# Reading an antibody interface on a thiamine-binding protein

The target is a thiamine-binding protein from Nesterenkonia, possibly just one domain of it. Its site spans helical stretches rich in charged residues, along with neighbouring strand and loop residues.

Target sequence: MLVAFSVAPATADTPEGSVSAAVAEAVRIVRASGLPHETTSMFTTLEGEWDEVFEVIRRATDAVTAVSSRVSLVIKADIRPGFTHQLTEKVTRLEQQLNRE

Starting antibody Fv: VH: QVQLVQSGAEVKKPGASVKVSCKASGYSFTFFPISWVRQAPGQGLEWMGWIDPYYSKTSYNQKLQGRVTMTTDTSTSTAYMELRSLRSDDTAVYYCARHQGIFQYPLAYWGQGTLVTVSS VL: DIVMTQSPDSLAVSLGERATINCKSSQSLFSSYKQKNLLTWYQQKPGQPPKLLIYWASTRASGVPDRFSGSGSGTDFTLTISSLQAEDVAVYYCQSSDKDSSTFGQGTKLEIK

Co-folded model of the target and the binder:
């Protein structure tokens, strides 16, 4: 399945420095997952099975709930049984750009 | 640098238990599962199981499932493997090894090994 | 349970010559989801822990020399050392692994002839 998600604090009282750190942590979690992925300005896209993708999304969300009492999570999934490799070329280019860690 | 440093060699009698530690450094400890692998003298490698420190979730080799417990202490970045009801055929070098990723099972980094000798 | 069988059990090869080690699995290691064969090779020198050599059947790990290559698919896999060097004396293991199980081959001891 191909899944796009966005996670953000849903409260105005969260310090901006804490938000930046939480977003960085969420990005590190996505990178450590080993799943094909791509990050844009609005969404992170993952490719994987149900349990794999939703586990990564859950861990990324936990990083934001660590600094915010309320979190907005938006998920869009494209579920096509029997199809894979929708991100392979994009993930390769993105990982080369993000390989500073 | 990713490093896994294990506790020292142990000598045990049959029926006892052993707990081997594996201290991790150079990475975010909760981001990667750790497997335990053992090697009897002159023999091949045997996978014992893994632990994901994020939830302390484990998966054990069924041949060992009644005798092995894997735990972590995230405050010290240390994984533990306890093997109970020791038998002489549990004499082996015990390795910890970090996975490449949460869903990537190749063992990218290995500890130095811990010799456990079980003798009467 | 997947059974992993290596051949030969031991191999002697002259310096600079090609070494070939085979690994067979009792069932296919191809993951249709990952589009990869989930077969890993390790090198273990005497008195040392194993070292990751090749994963996904053919991808070299970081720092592994070009003379090491992996090939094969499904149930039949090969590790090739194109020009054997003295430091390549080791026991080589193949491994199948997924979420629920992991199995090593019995090992192949490589020596200089």
């Amino acid at each position: 399945m191909l899944v796009a998600f966005s996670v953000a604090p849903a409260t105005a009282d969260t310090p901006e420095g804490s938000v930046s750190a939480a977003v960085a942590e969420a990005v590190r979690i996505v990178r450590a997952s080993g799943l094909p992925h791509e990050t844009t300005s609005m969404f992170t896209t993952l490719e994987g099975e149900w349990d794999e993708v939703f586990e990564v999304i859950r861990r990324a969300t936990d990083a934001v709930t660590a600094v915010s009492s309320r979190v907005s999570l938006v998920i869009k999934a494209d579920i096509r049984p029997g199809f894979t490799h929708q991100l392979t070329e994009k993930v390769t280019r993105l990982e080369q750009q993000l390989n500073r860690e | 640098q990713v490093q896994l440093v294990q506790s020292g060699a142990e000598v045990k009698k049959p029926g006892a238990s052993v707990k081997v530690s594996c201290k991790a450094s150079g990475y975010s400890f909760t981001f990667f599962p750790i497997s335990w692998v053992r090697q009897a003298p002159g023999q091949g490698l045997e996978w014992m199981g893994w632990i994901d420190p994020y939830y302390s979730k484990t998966s054990y080799n069924q041949k060992l499932q009644g005798r092995v417990t894997m735990t972590t202490d995230t405050s010290t970045s240390t994984a533990y493997m306890e093997l109970r009801s020791l038998r002489s055929d549990d004499t082996a070098v015990y390795y910890c090894a970090r996975h490449q990723g949460i869903f990537q099972y190749p063992l990218a980094y290995w500890g130095q090994g811990t010799l456990v000798t079980v003798s009467s | 349970d997947i059974v992993m069988t290596q051949s030969p059990d031991s191999l002697a090869v002259s310096l600079g010559e090609r070494a070939t080690i085979n690994c067979k699995s009792s069932q296919s290691l191809f993951s249709s989801y990952k589009q990869k064969n989930l077969l890993t090779w390790y090198q273990q020198k005497p008195g040392q822990p194993p070292k990751l050599l090749i994963y996904w059947a053919s991808t070299r790990a970081s720092g592994v020399p070009d003379r090491f290559s992996g090939s094969g698919s499904g149930t039949d896999f090969t590790l090739t050392i194109s020009s054997l060097q003295a430091e390549d004396v080791a026991v080589y293991y193949c491994q199948s692994s997924d979420k629920d199980s992991s199995t090593f081959g019995q090992g192949t001891k490589l020596e200089i002839k």

All structures and binding effects here are computed, not measured in a laboratory. H: and L: mark the binder's heavy and light chains, each numbered sequentially; unprefixed residues are the target's. Each candidate is built on and compared with the baseline, the best design up to then.

## 1. Position H:31

The variant with threonine in place of H:Phe31 binds about as well as the starting design: true or false?

Prediction: False; it binds better and becomes the baseline. In CDR-H1, phenylalanine lies against Glu25, Arg28, Ile29 and Ala32, whereas threonine only grazes Glu25, Ala32 and Arg59. H:Tyr55 also loses its hydrogen bond to Arg58. Lost contacts do not explain a gain, but the ring may be too bulky here.

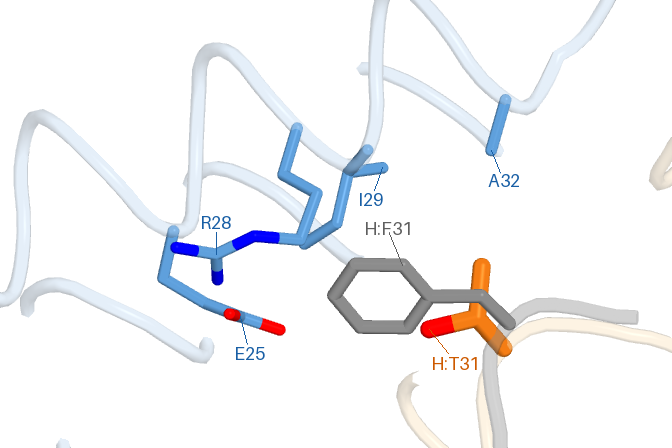
Threonine in place of H:Phe31 near Glu25, Arg28, Ile29 and Ala32, with the old side chain gray, the new one orange and target residues blue. Here and below, any dashes link polar atoms that lie close in one sampled model; the discussion ignores those that don't recur across predictions.

## 2. Positions H:52 and H:54

How would you characterise the effect of tyrosine in place of H:Asp52 together with glutamate in place of H:Tyr54?

Prediction: Very unfavourable, and the variant cannot be placed reliably on the target. In the baseline's CDR-H2, the aspartate forms a salt bridge with Arg59, while the tyrosine rests on Arg59 and hydrogen-bonds to Asp62. Either substitution, or both, could be responsible.

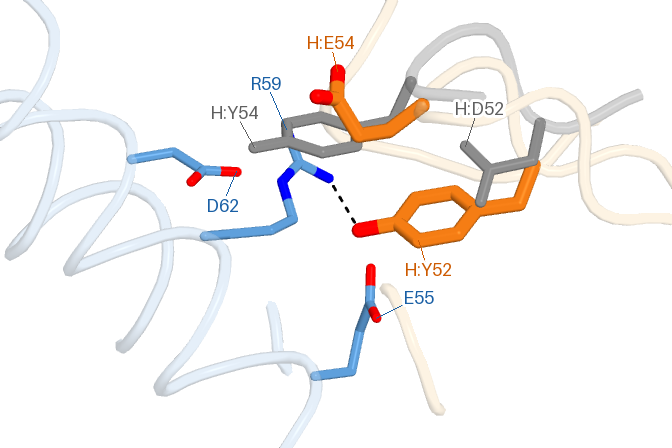
Tyrosine in place of H:Asp52 and glutamate in place of H:Tyr54, with Glu55, Arg59 and Asp62.

## 3. Position L:31

Would aspartate in place of L:Ser31 be a gain or a loss?

Prediction: Neither. This CDR-L1 serine has no lasting contact with the target. Aspartate brings a like charge near Glu49, apparently at little cost.

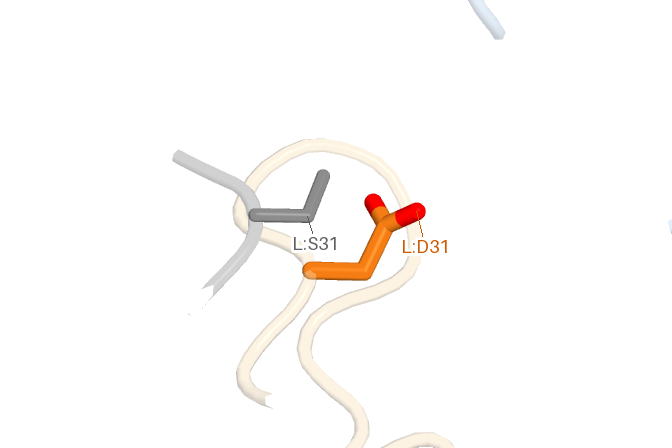
Aspartate in place of L:Ser31, with no target residue close enough to draw.

## 4. Position H:31

Does aspartate in place of H:Thr31 make a stronger binder?

Prediction: No, a weaker one. Where threonine touches lightly, aspartate forms a salt bridge with Arg28 and meets Ala32. L:Lys99 gains a salt bridge with Asp51, but H:Phe32 loses contact with Ala32. The new ion pairs may not repay the cost of drawing charges out of water.

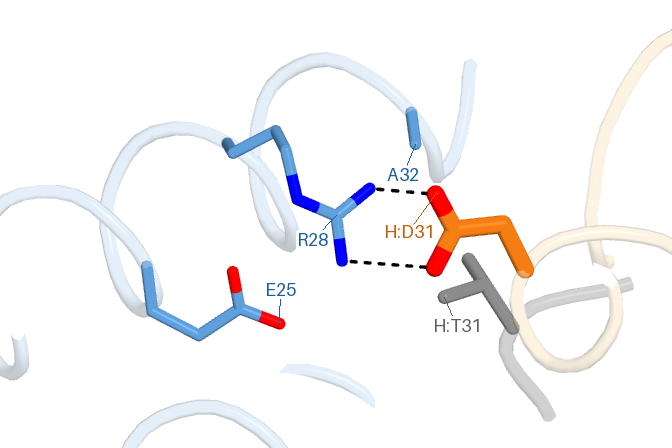
Aspartate in place of H:Thr31, with Glu25, Arg28 and Ala32.

## 5. Position H:55

If you tried phenylalanine in place of H:Tyr55, what would you anticipate?

Prediction: Essentially no change. The hydrogen bond to Glu55 goes, but the ring stays against that residue and also reaches Arg58, suggesting the hydroxyl is dispensable. Elsewhere, the H:Thr31 backbone bonds to Arg59, and H:Asp52 nears the like-charged Glu55.

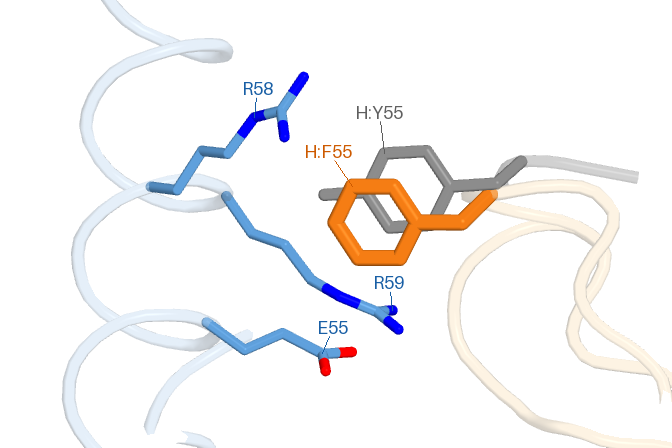
Phenylalanine in place of H:Tyr55, with Glu55, Arg58 and Arg59.

## 6. Positions H:28 and H:55

With isoleucine in place of H:Ser28 and tryptophan in place of H:Tyr55, how does the binder compare?

Prediction: It binds better, and both substitutions enter the baseline. Serine only brushes Glu25, while isoleucine settles against Arg28, as H:Thr31 now does too. Tryptophan keeps the hydrogen bond and contact with Glu55 and extends to Arg58. Covering the arginines' hydrocarbon stems may help, though neither substitution can be credited alone.

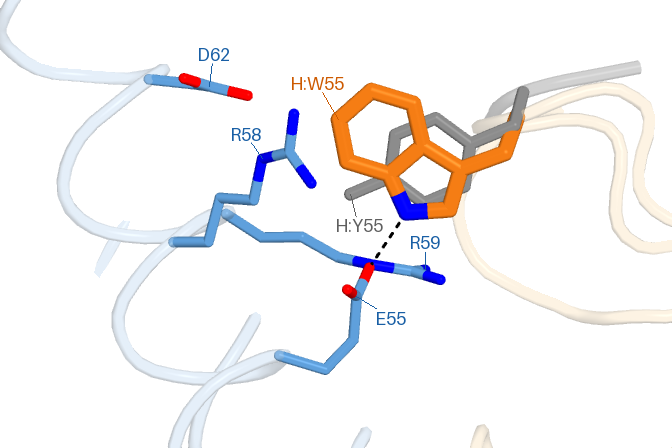
Tryptophan in place of H:Tyr55, with Glu55, Arg58, Arg59 and Asp62.

## 7. Position H:101

Alanine in place of H:Gly101 leaves binding about equal: true or false?

Prediction: False; binding improves, and alanine is carried forward. This CDR-H3 position still only skims Ala32 and Ser33, and now Gly34. However, H:Phe103 gains contact with Ser33 and H:Gln104 hydrogen-bonds to the Gly34 backbone, although H:Asp52 approaches Glu55. The methyl group may steady the loop in a shape that fits.

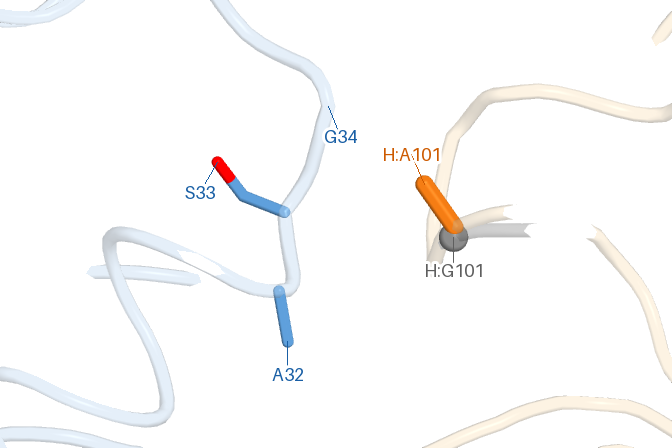
Alanine in place of H:Gly101, with Ala32, Ser33 and Gly34.

## 8. Position L:33

What is the effect of threonine in place of L:Tyr33?

Prediction: Neutral. In CDR-L1, tyrosine lies across Gly48, Glu49 and Thr84 and hydrogen-bonds to the Glu49 backbone. Threonine touches and bonds to Glu49 alone, so the ring's wider reach seems to add little.

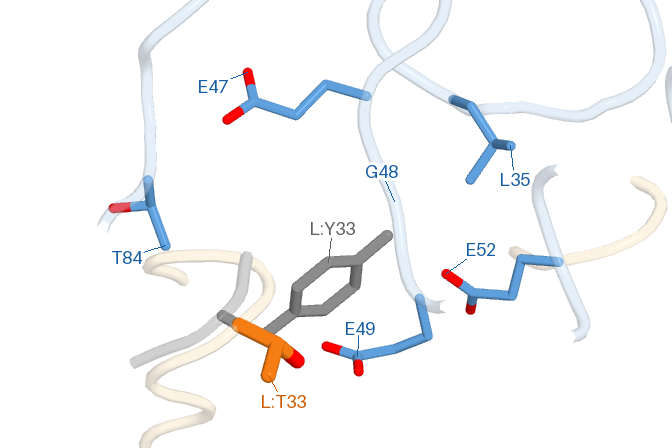
Threonine in place of L:Tyr33, with nearby residues including Gly48, Glu49 and Thr84.

## 9. Position H:55

Is arginine in place of H:Trp55 a gain or a loss?

Prediction: Neither. A salt bridge replaces the hydrogen bond to Glu55, and H:Asp52 no longer sits near that glutamate. Arginine still lies against Arg58, but now brings a like charge to it, so attraction and repulsion may cancel.

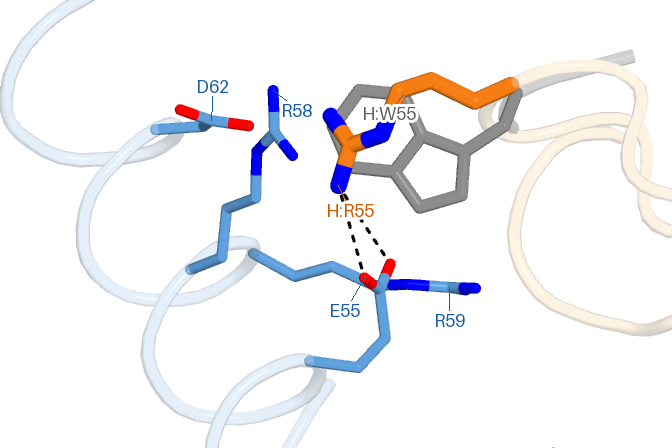
Arginine in place of H:Trp55, with Glu55, Arg58, Arg59 and Asp62.

## 10. Position L:32

Is the variant with histidine in place of L:Ser32 a stronger binder?

Prediction: No, an equivalent one. Serine's backbone hydrogen-bonds to Thr84, whereas histidine finds no stable partner. L:Tyr33 also loses its Gly48 contact and its bond to the Glu49 backbone. These interactions appear to matter little.

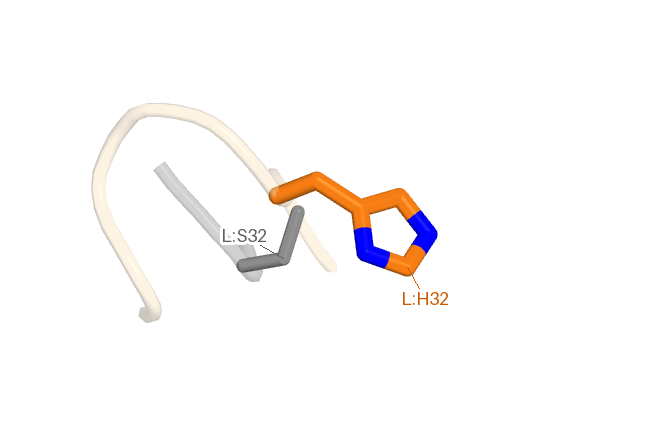
Histidine in place of L:Ser32, with no target residue near enough to show.

## 11. Position L:33

What would you expect from histidine in place of L:Tyr33?

Prediction: Essentially no change. Like threonine, histidine gives up Gly48 and Thr84 while touching and hydrogen-bonding to Glu49. L:Lys99 adds a salt bridge with Asp51, without evident net benefit.

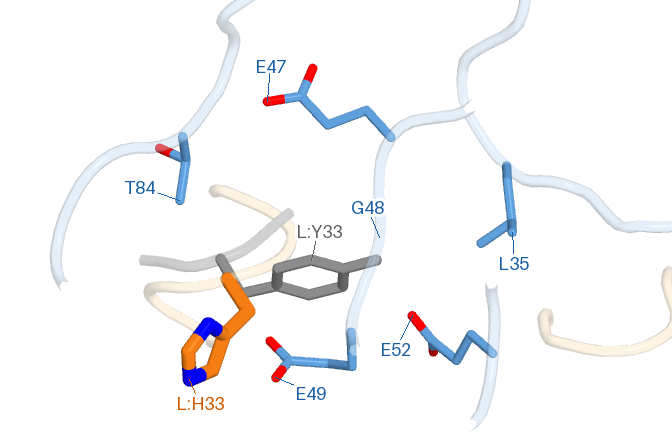
Histidine in place of L:Tyr33, with nearby residues including Gly48, Glu49 and Thr84.

## 12. Position H:103

With glutamine in place of H:Phe103, how does the binder compare with the baseline?

Prediction: It binds worse. The CDR-H3 ring nestles among Ser33, Leu35, Glu52 and Glu55. Glutamine keeps the backbone pairing with Ser33, touches Leu35 and Glu52, and bonds to the Glu52 backbone. It loses the packing against Ser33 and Glu55, and H:Thr31 loses its own against Arg28. A broad nonpolar face probably fills this spot better than a flexible amide.

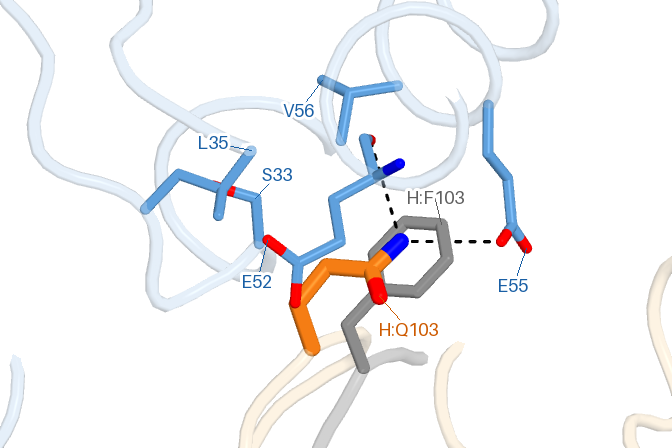
Glutamine in place of H:Phe103, with Ser33, Leu35, Glu52, Glu55 and Val56.

## 13. Position H:31

Tyrosine in place of H:Thr31 leaves binding about equal: true or false?

Prediction: False; binding is far worse. Tyrosine spreads over Arg28, Ile29 and Ala32 but forfeits threonine's hydrogen bonds to Arg28 and Arg59. H:Ile28 leaves Arg28, while H:Phe103 reaches Val56 and H:Asp52 parts from Glu55. As with the original phenylalanine, a ring here may push the interface out of its best fit.

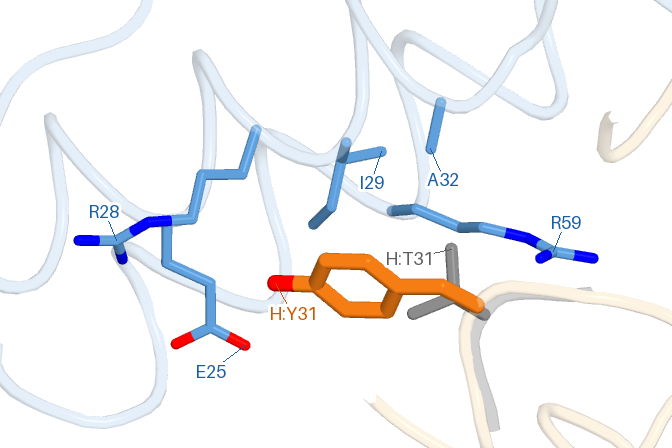
Tyrosine in place of H:Thr31, with Glu25, Arg28, Ile29, Ala32 and Arg59.

## 14. Position H:101

How would you describe the effect of serine in place of H:Ala101?

Prediction: Unfavourable. Both residues lightly touch Ala32, Ser33 and Gly34, so the contacts offer no explanation. Perhaps the hydroxyl lacks a partner in a confined space.

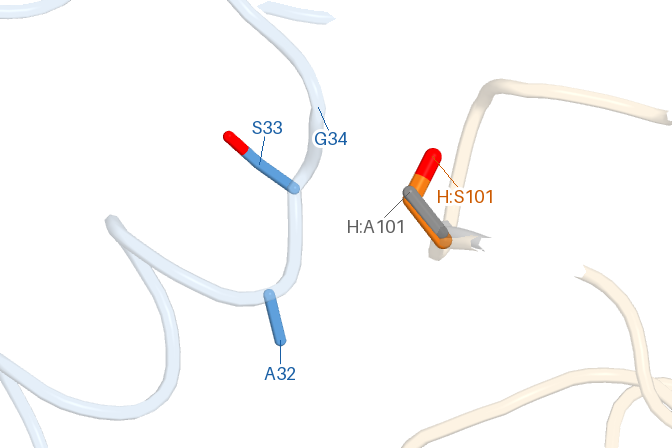
Serine in place of H:Ala101, with Ala32, Ser33 and Gly34.

## 15. Position H:54

Would methionine in place of H:Tyr54 be a gain or a loss?

Prediction: A loss. Methionine still rests on Arg59, but the hydrogen bond to Asp62 disappears. That bond, the flat ring against arginine, or both probably matter.

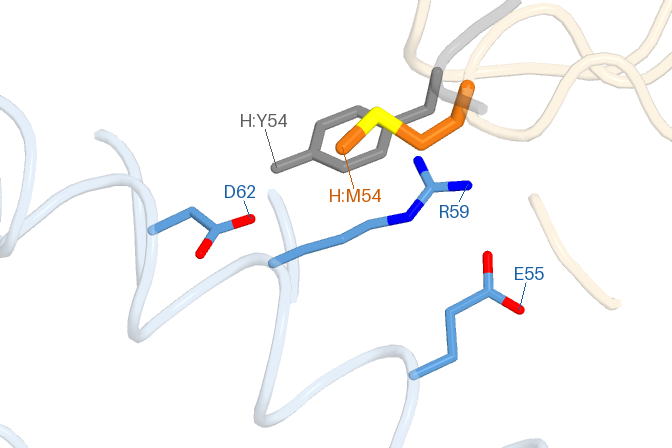
Methionine in place of H:Tyr54, with Glu55, Arg59 and Asp62.

## 16. Position H:101

Does leucine in place of H:Ala101 give a stronger binder?

Prediction: No, a much weaker one, with no dependable binding arrangement. Alanine already skirts Ala32, Ser33 and Gly34, so there is probably no room for leucine.

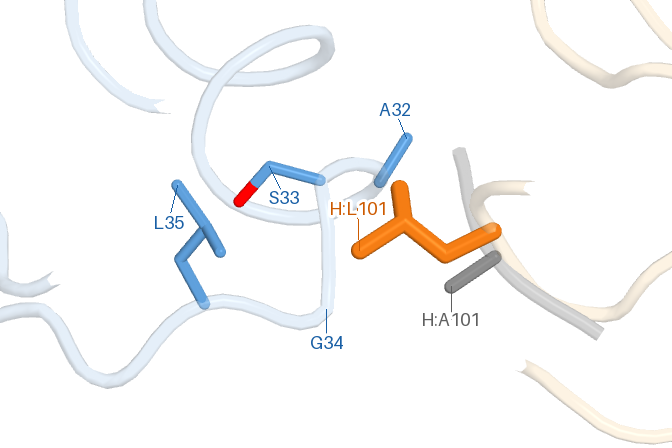
Leucine in place of H:Ala101, laid onto the earlier design's pose, with Ala32, Ser33, Gly34 and Leu35.

## 17. Positions H:28 and H:54

If you tried leucine in place of H:Ile28 and phenylalanine in place of H:Tyr54, what would you anticipate?

Prediction: A decline. Leucine keeps the Arg28 contact, and phenylalanine stays on Arg59 but cannot bond to Asp62. H:Thr31 loses its packing against Arg28 and its backbone bond to Arg59. H:Trp55 loses its bond to Glu55 but reaches Arg59, and H:Phe103 meets Val56. The missing hydroxyl fits the methionine result, though the two substitutions cannot be separated here.

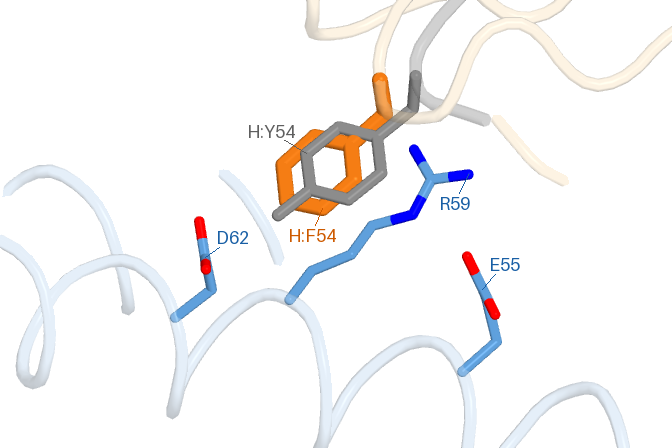
Phenylalanine in place of H:Tyr54, with Glu55, Arg59 and Asp62.

## What this target wants

The best design is candidate 7, carrying H:Ile28, H:Thr31, H:Trp55 and H:Ala101. It is predicted to bind far better than the starting design, with a confidently modelled interface.

Final sequence: VH: QVQLVQSGAEVKKPGASVKVSCKASGYIFTTFPISWVRQAPGQGLEWMGWIDPYWSKTSYNQKLQGRVTMTTDTSTSTAYMELRSLRSDDTAVYYCARHQAIFQYPLAYWGQGTLVTVSS VL: DIVMTQSPDSLAVSLGERATINCKSSQSLFSSYKQKNLLTWYQQKPGQPPKLLIYWASTRASGVPDRFSGSGSGTDFTLTISSLQAEDVAVYYCQSSDKDSSTFGQGTKLEIK

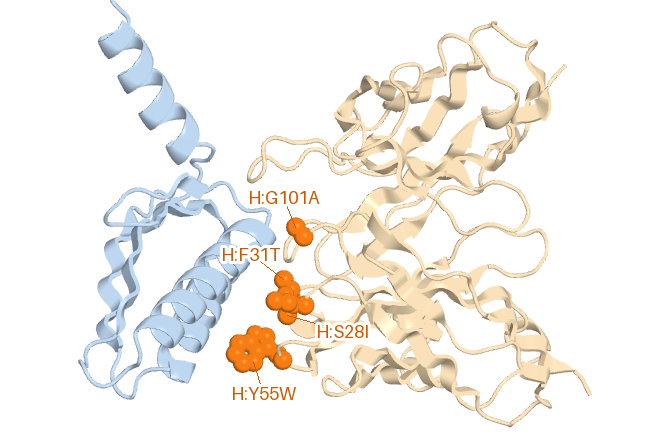
The final complex, with the target pale blue, the binder pale orange and side chains that differ from the start as orange spheres.

The predictions favour an interface carried by the heavy chain. In CDR-H1, they prefer small, uncharged threonine at H:31, beside Arg28. Isoleucine at H:28 covers the same arginine, though its benefit appears only together with H:Trp55.

In CDR-H2, they favour tyrosine at H:54, resting on Arg59 and bonding to Asp62. H:Asp52 pairs with Arg59 but is never tested alone. H:55 accepts aromatic side chains or arginine across Glu55 and Arg58.

In CDR-H3, the backbones of H:Ile102 and H:Phe103 pair with those of Ala32 and Ser33. Here the predictions favour alanine at H:101 and phenylalanine at H:103. Light-chain positions L:31 to L:33 tolerate the substitutions tried, without predicted gain.

The predictions argue against rings or aspartate at H:31, side chains larger than alanine at H:101, glutamine at H:103, and giving up the H:54 tyrosine. Even on this charged surface, a new salt bridge does not by itself signal better predicted binding.